Q: What surface of the target does this binder cover?

A: A largely hydrophobic stretch of strands, and the loops beside them, on proteasome assembly chaperone 3 from Hymenochaetaceae.

Q: Here is the target: MSSQTHLSRSLNDVETKVAILSYADRVLVLVTQLGKIGHMIQASLPSTVPLLPPTPTDDGLPLIEPPPSVELISIFGSAPSAHLTTLHSLYASHIATLVWTMTAQSEETGKRRDVIVGLAFKNSQDVSAHDTGLSSGEQTTFKGVMSMIVAVLGGKDG

And the starting design, a 63-residue helical minibinder: SEEEEEEEVRRLLRRLRREATPEQREMARAIMEYFFPDGDYDPVEVLRAFLRFVRFLARQRRQ

Here is the predicted structure of the unmutated complex.
């Protein structure tokens, strides 16, 4: 049995689609700006690691911080550069943390399901940031995707 | 060639059907629906990715 919820928005003038599919032992989150499979990553975190509830902010994006113990495993695909590898890791860890914190109240067993994140972005710019910085466009897209995830997780179809 | 691609697709579909659980087949269908709604994709590349996906999940369940 699966539950399917999706949303489409334009982020930086690029049509972006998000789908969240809930299964008994895992959650599948798909984020695509292209019509192809990109990078599929599993995120896991032991049920014993506490997570703080998301804190709403003025811009509608909850304040969250992924725990350092989140484990990411690449299932297939890859990012084409070290910068994009870091970006994909940020997406996977933040998306998974949103899923875990926003669905914790409805978990019947209290078990923390693995979250599988599929990413396929249209414009992959390799930005040589001095530190771990994201370009302005990357930040806008990242925040946009997180806002879409929150909207899908908070929406109820009945 | 077109014939070689078609043979590979058939082979990969047989493996996927044999190895994937009904739930995993539904996941594959959902991925196809949301990522490739227009059917504009390389079917060999997609089926190979799904087979790797299914095998990854099988190893997780055994551990």
């Amino acid at each position: 049995m699966s539950s399917q919820t999706h949303l489409s928005r334009s982020l930086n003038d690029v049509e972006t689609k998000v789908a969240i599919l809930s299964y008994a032992d895992r959650v599948l989150v798909l984020v695509t700006q292209l019509g192809k499979i990109g990078h599929m990553i599993q995120a896991s975190l032991p049920s014993t690691v506490p997570l703080l509830p998301p804190t709403p902010t003025d811009d509608g994006l909850p304040l969250i911080e992924p725990p350092p113990s989140v484990e990411l495993i690449s299932i297939f695909g890859s990012a084409p550069s070290a910068h994009l590898t870091t970006l994909h890791s940020l997406y996977a860890s933040h998306i998974a943390t949103l899923v875990w914190t926003m669905t914790a109240q409805s978990e019947e067993t209290g078990k923390r399901r693995d979250v599988i994140v599929g990413l396929a972005f249209k414009n992959s710019q390799d930005v040589s940031a001095h530190d771990t910085g994201l370009s302005s466009g990357e930040q806008t897209t990242f925040k946009g995707v997180m806002s879409m995830i929150v909207a899908v997780l908070g929406g109820k179809d009945g | 060639s077109e014939e070689e691609e078609e043979e590979e697709v058939r082979r990969l579909l047989r493996r996927l059907r044999r190895e994937a659980t009904p739930e995993q087949r539904e996941m594959a269908r959902a991925i196809m629906e949301y990522f490739f709604p227009d059917g504009d994709y390389d079917p060999v590349e997609v089926l190979r990715a799904f087979l790797r996906f299914v095998r990854f999940l099988a190893r997780q369940r055994r551990q």

What is the evidence?

A: The structures and outcomes are all computed predictions, with no binding measurements behind them. Each design is compared with the baseline, the best design so far.

Q: A49L changes a helix 3 alanine that rests on target F76. Is binding tighter or looser?

A: Tighter, in the prediction, so this becomes the baseline. Leucine keeps F76 and reaches target I37, probably filling hydrophobic space that alanine leaves open. Elsewhere, binder I31 gains target M40, while binder R61 loses its salt bridge to target D25.

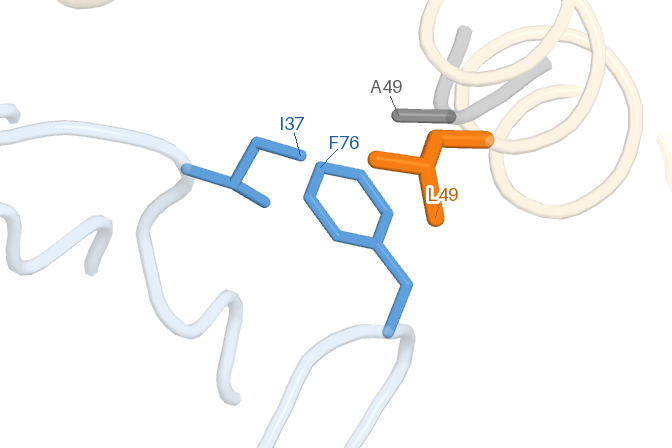
A49L beside target I37 and F76, with the old side chain gray, the new one orange and target residues blue. In every panel, a dashed line is a polar contact in that particular model; the description keeps to bonds found in a majority of the models.

Q: L57D replaces a helix 3 leucine lying against target R26. If I order it, should I expect better or worse binding?

A: Worse; predicted binding drops. The aspartate and binder E23 both form salt bridges with R26, but binder R61 now sits near that like charge. The ion pairs may not repay the lost leucine packing.

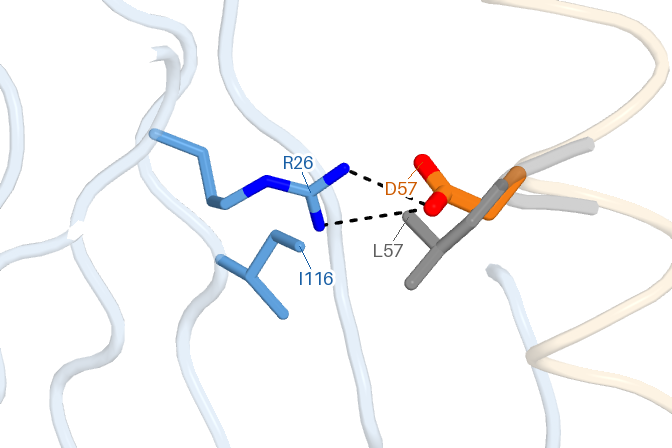
L57D with target R26 and I116.

Q: Is the binder improved by F35H/Q60Y? In helix 2, F35 contacts target L30, T32, G118, L119 and A120; in helix 3, Q60 hydrogen-bonds to target Q42.

A: It appears not; modelled binding worsens greatly. Histidine loses T32, and tyrosine trades Q42 for target R26 and a hydrogen bond to target D114. Burying a more polar ring at 35 may be costly, though either substitution could be responsible.

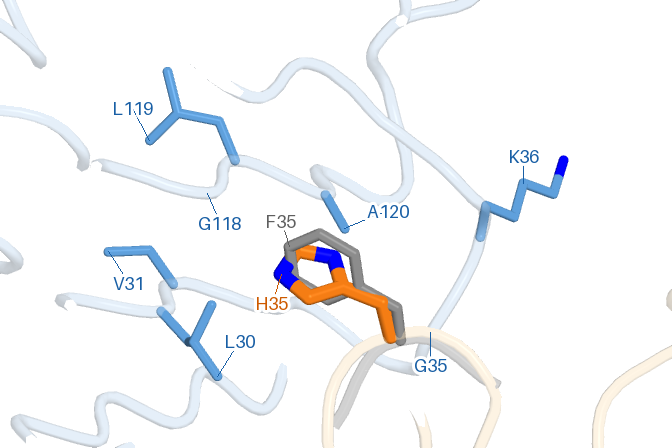
F35H among target L30, G118, L119 and A120.

Q: Would A30V/F56E make it better? A30, in helix 2, touches target L21, and F56, in helix 3, covers target Q42, I73 and I75.

A: Probably not; it looks far worse. Valine keeps L21, but glutamate retains only I75. Contacts gained elsewhere include binder R61 pairing with target D25 again. A charge on a hydrophobic patch is a plausible cause, although valine may contribute.

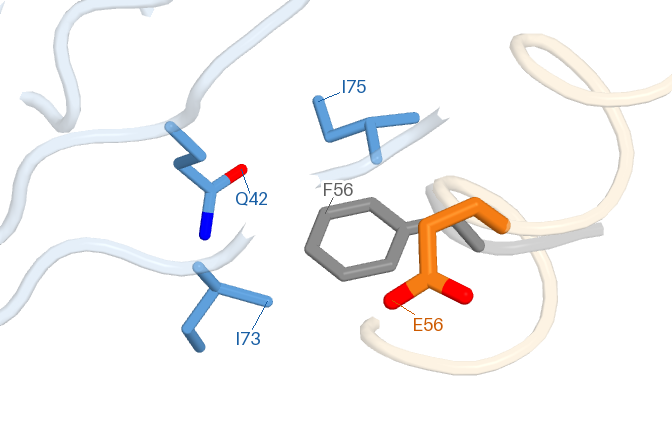
F56E with target Q42, I73 and I75.

Q: In helix 2, M27 meets target Y23, R26 and L28, and I31 meets target L30 and M40. True or false: M27I/I31L weakens binding.

A: True, it is predicted to be much weaker, and the binder cannot be placed reliably. Both replacements are hydrophobic, which suggests that shape matters at one or both positions.

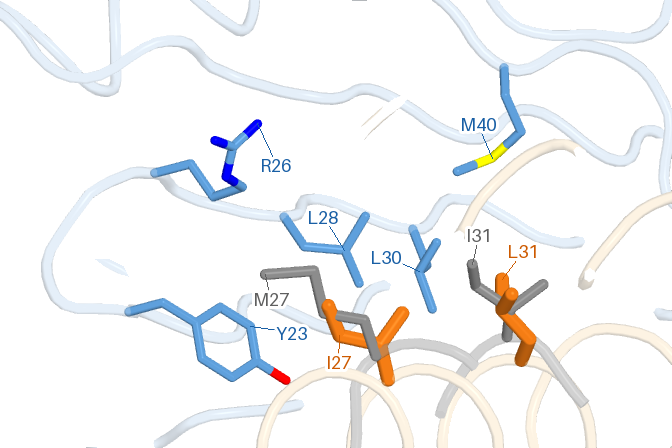
M27I/I31L with target Y23, R26, L28, L30 and M40.

Q: What does A30P/R52L do to affinity? A30 sits on target L21, while R52, in helix 3, only grazes target I75 and F76.

A: It lowers predicted affinity sharply, leaving no dependable bound arrangement. Proline probably disrupts helix 2, though its effect is not separated from the leucine's.

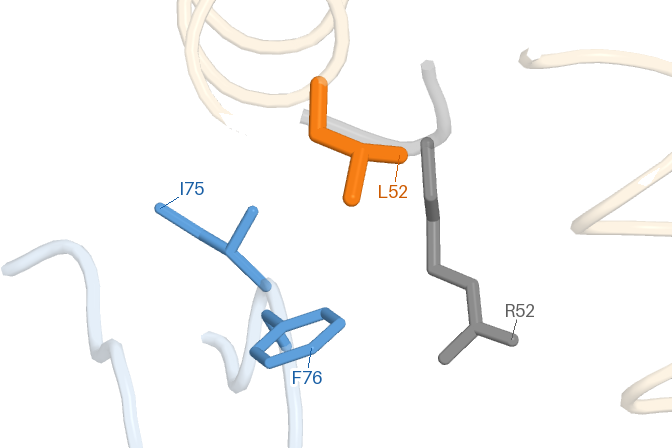
R52L beside target I75 and F76.

Q: I31Q changes only the isoleucine against target L30 and M40. Tighter or looser?

A: Far looser, as modelled, with no trustworthy placement to read contacts from. Glutamine likely puts an amide among hydrophobic side chains that cannot satisfy its hydrogen bonds.

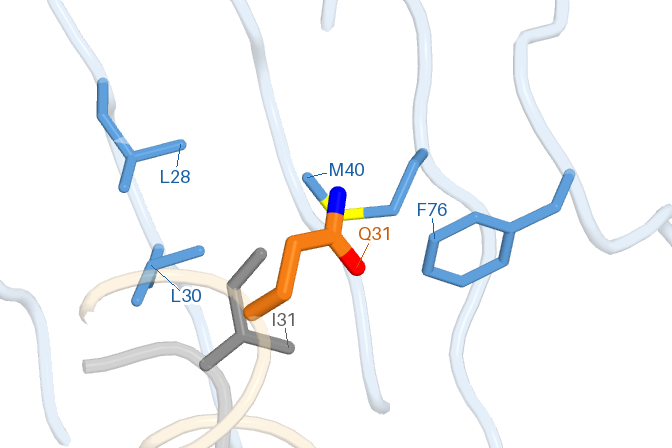
I31Q laid onto the earlier design's pose, with target L28, L30, M40 and F76.

Q: Suppose I order E23L/L49V. E23, in helix 2, lies on target Y23 near the like charge of target D25, and L49 touches target I37 and F76. Better or worse?

A: Much worse; computed binding falls. Leucine keeps Y23 without the repulsion, but valine loses I37, and binder I31 loses target L30. Thinner hydrophobic packing may outweigh the charge relief, though neither substitution is isolated.

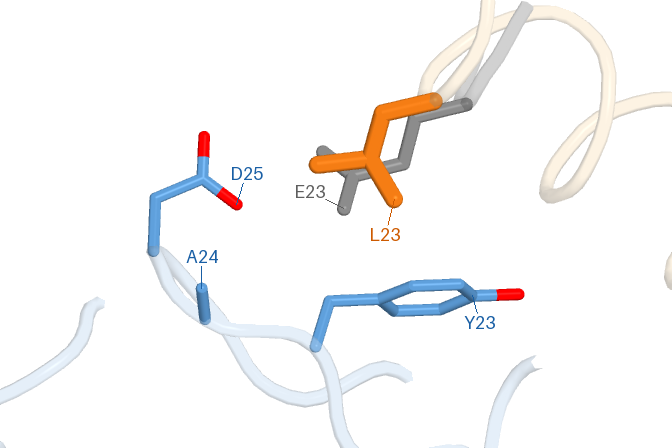
E23L with target Y23, A24 and D25.

Q: Is M27F/L49A an improvement? It changes the methionine on target Y23, R26 and L28, and the leucine on target I37 and F76.

A: Apparently not; predicted binding is far worse, and the binder's position is uncertain. Since this amounts to the starting design plus M27F, the rigid ring may fit poorly where flexible methionine sits, on top of losing the benefit of L49.

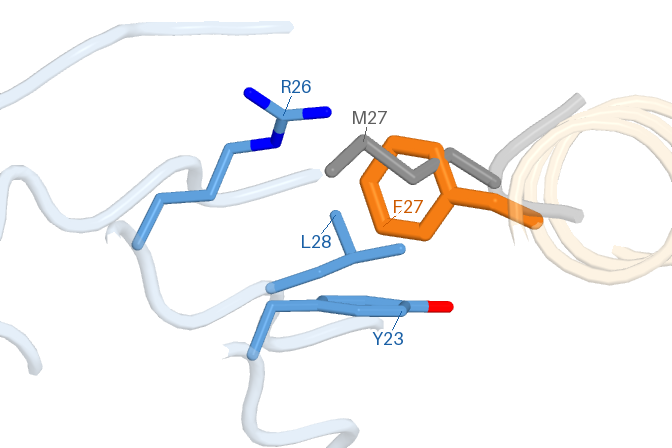
M27F with target Y23, R26 and L28.

Q: Would Q24D help? That helix 2 glutamine has no lasting contact with the target.

A: Probably, yes; the prediction improves, and Q24D joins A49L in the baseline. Aspartate makes no steady contact either, so the contacts do not explain the gain.

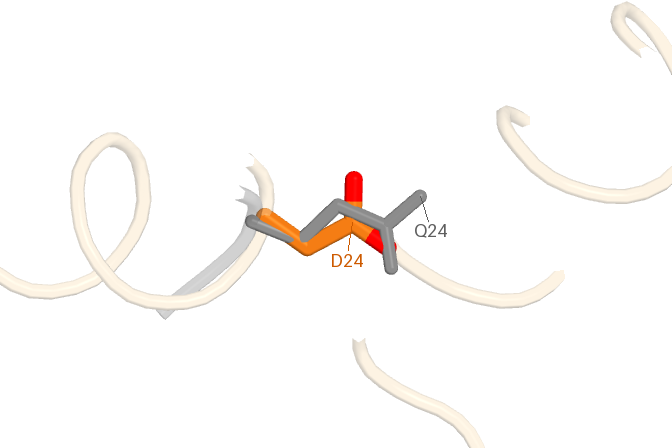
Q24D, with no target residue close enough to draw.

Q: True or false: R52Q, at the arginine that brushes target I75 and F76, weakens binding.

A: False; predicted binding barely shifts, and the baseline stays. Glutamine skims the same residues, so this position seems to contribute little.

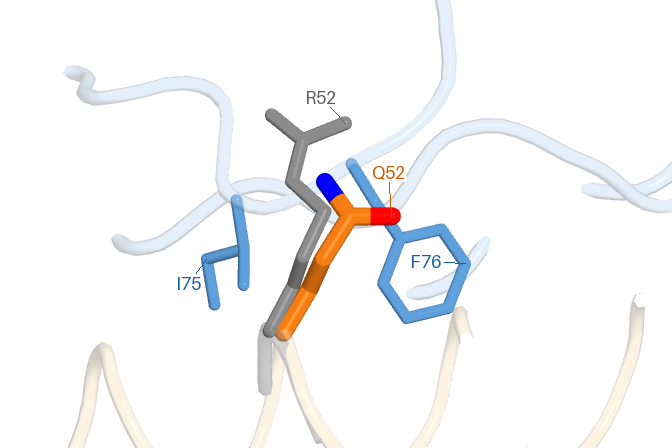
R52Q beside target I75 and F76.

Q: What does L13R/E26D do to affinity? L13, in helix 1, has no regular target partner, and E26, in helix 2, just reaches target Y23.

A: It raises predicted affinity, and both substitutions enter the baseline. Arginine also lacks a partner, while aspartate lies against Y23 and hydrogen-bonds to it and to target S2. The shorter side chain may position its carboxylate better, but a contribution from L13R cannot be excluded.

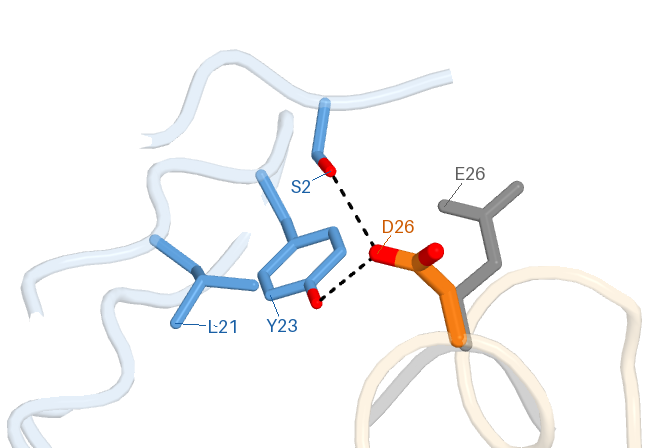
E26D with target S2, L21 and Y23.

Q: E7R reverses a helix 1 charge that has no stable target contact. Is binding tighter or looser?

A: Neither; it is expected to bind about as well, and is not kept. Arginine also stays off the interface, which probably explains why.

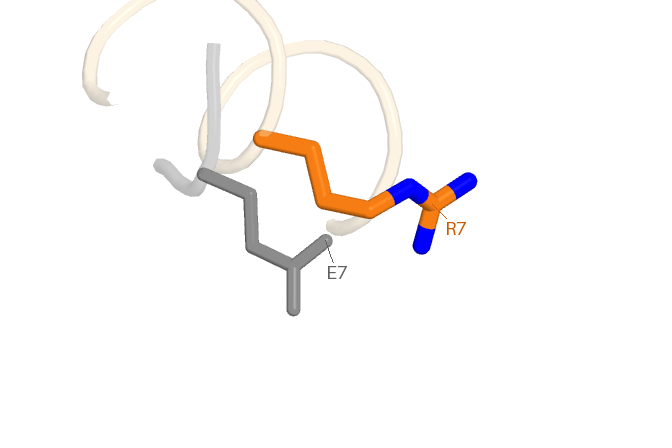
E7R, with no target residue within drawing range.

Q: What if I order R52Q on this newer baseline, where R52 still grazes target I75 and F76? Better or worse?

A: Neither, the prediction is about the same, so arginine stays. Glutamine again makes only glancing contact.

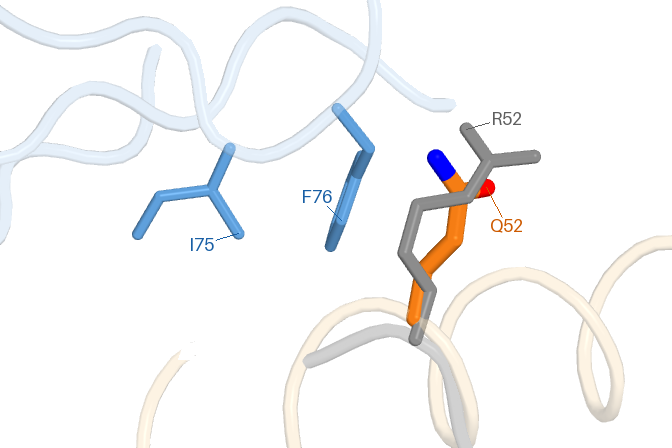
R52Q with target I75 and F76.

Q: Is the binder improved by D38G/R52Q? That pairs the same substitution with one at a loop aspartate lacking steady target contact.

A: It appears not; computed binding is essentially unchanged, and neither is carried forward. Glycine finds no partner. Glutamine now hydrogen-bonds to the backbone of target I75, perhaps merely replacing a bond to water.

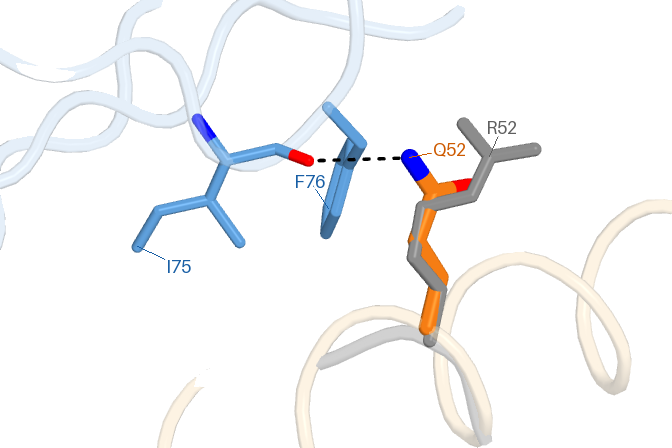
R52Q near target I75 and F76.

Q: Would E6A make it better? This helix 1 glutamate does not consistently touch the target.

A: Probably not; it looks unchanged, and the baseline stands. Alanine makes no lasting contact either, so the interface is presumably undisturbed.

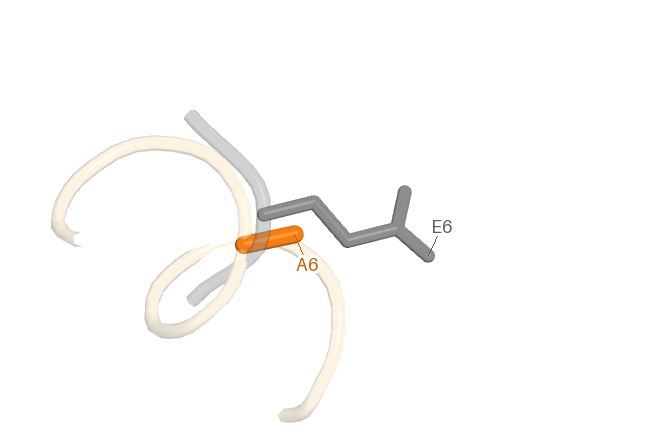
E6A, with no target residue near enough to show.

Q: Y34, in helix 2, covers target K17, A19, L30 and T32, and L57 leans on target R26. True or false: Y34H/L57S weakens binding.

A: True, it becomes far weaker in the prediction. Histidine keeps only A19 and L30, and serine hydrogen-bonds to R26. Binder D24 gains a salt bridge to R26, while binder D26 loses its bond to target S2. Smaller, more polar side chains probably sacrifice packing at one or both sites.

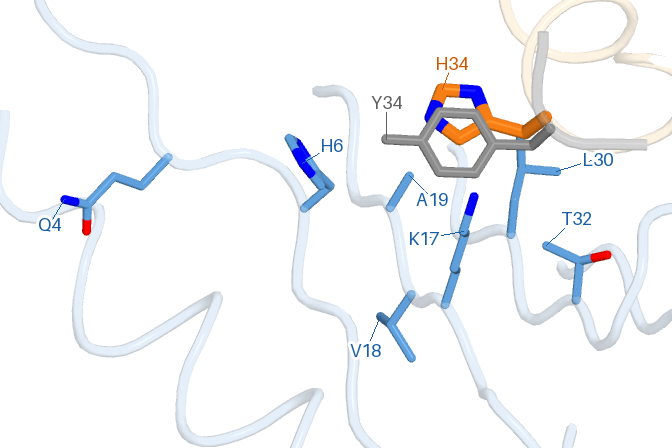
Y34H with target K17, A19, L30 and T32.

Q: Which design is best overall?

A: The one carrying L13R/Q24D/E26D/A49L, predicted to bind far better than the start, with a confidently modelled interface: SEEEEEEEVRRLRRRLRREATPEDRDMARAIMEYFFPDGDYDPVEVLRLFLRFVRFLARQRRQ

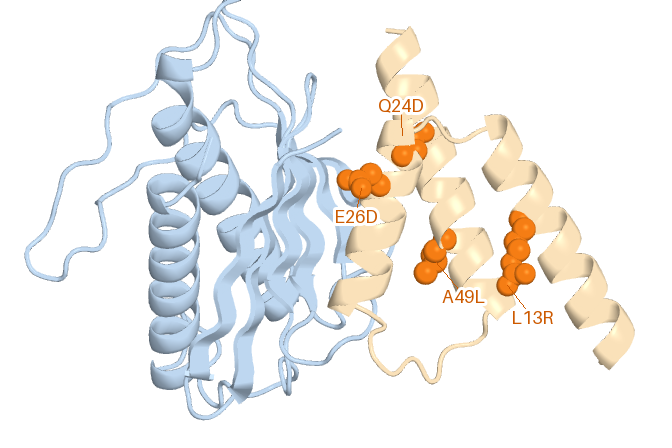
The final complex, target pale blue and binder pale orange, with side chains that differ from the start as orange spheres.

Q: What does this target want from a binder?

A: The predictions favor a closely fitted hydrophobic face on helices 2 and 3. That means flexible M27 against target Y23, R26 and L28, small A30 on target L21, and I31 on target L30 and M40. Aromatic Y34 and F35 lie around target L30 and T32, and F53 and F56 around target I75, although F53 is never varied. Leucine is favored at 49, by target F76, and at 57, against target R26.

Polar binder residues complete the interface, with hydrogen bonds from D26 to target S2 and Y23, from R29 to target Q4, and from Q60 to target Q42. Aspartate at 24 helps for unclear reasons, and the gain with D26 is seen only alongside R13. Binder positions 6, 7, 38 and 52 tolerate some change without benefit.

The predictions argue against polar replacements at 31 and 57, even when a salt bridge results. Less certainly, because the substitutions come in pairs, they also argue against replacing the aromatics, reshaping 27 or putting proline in helix 2.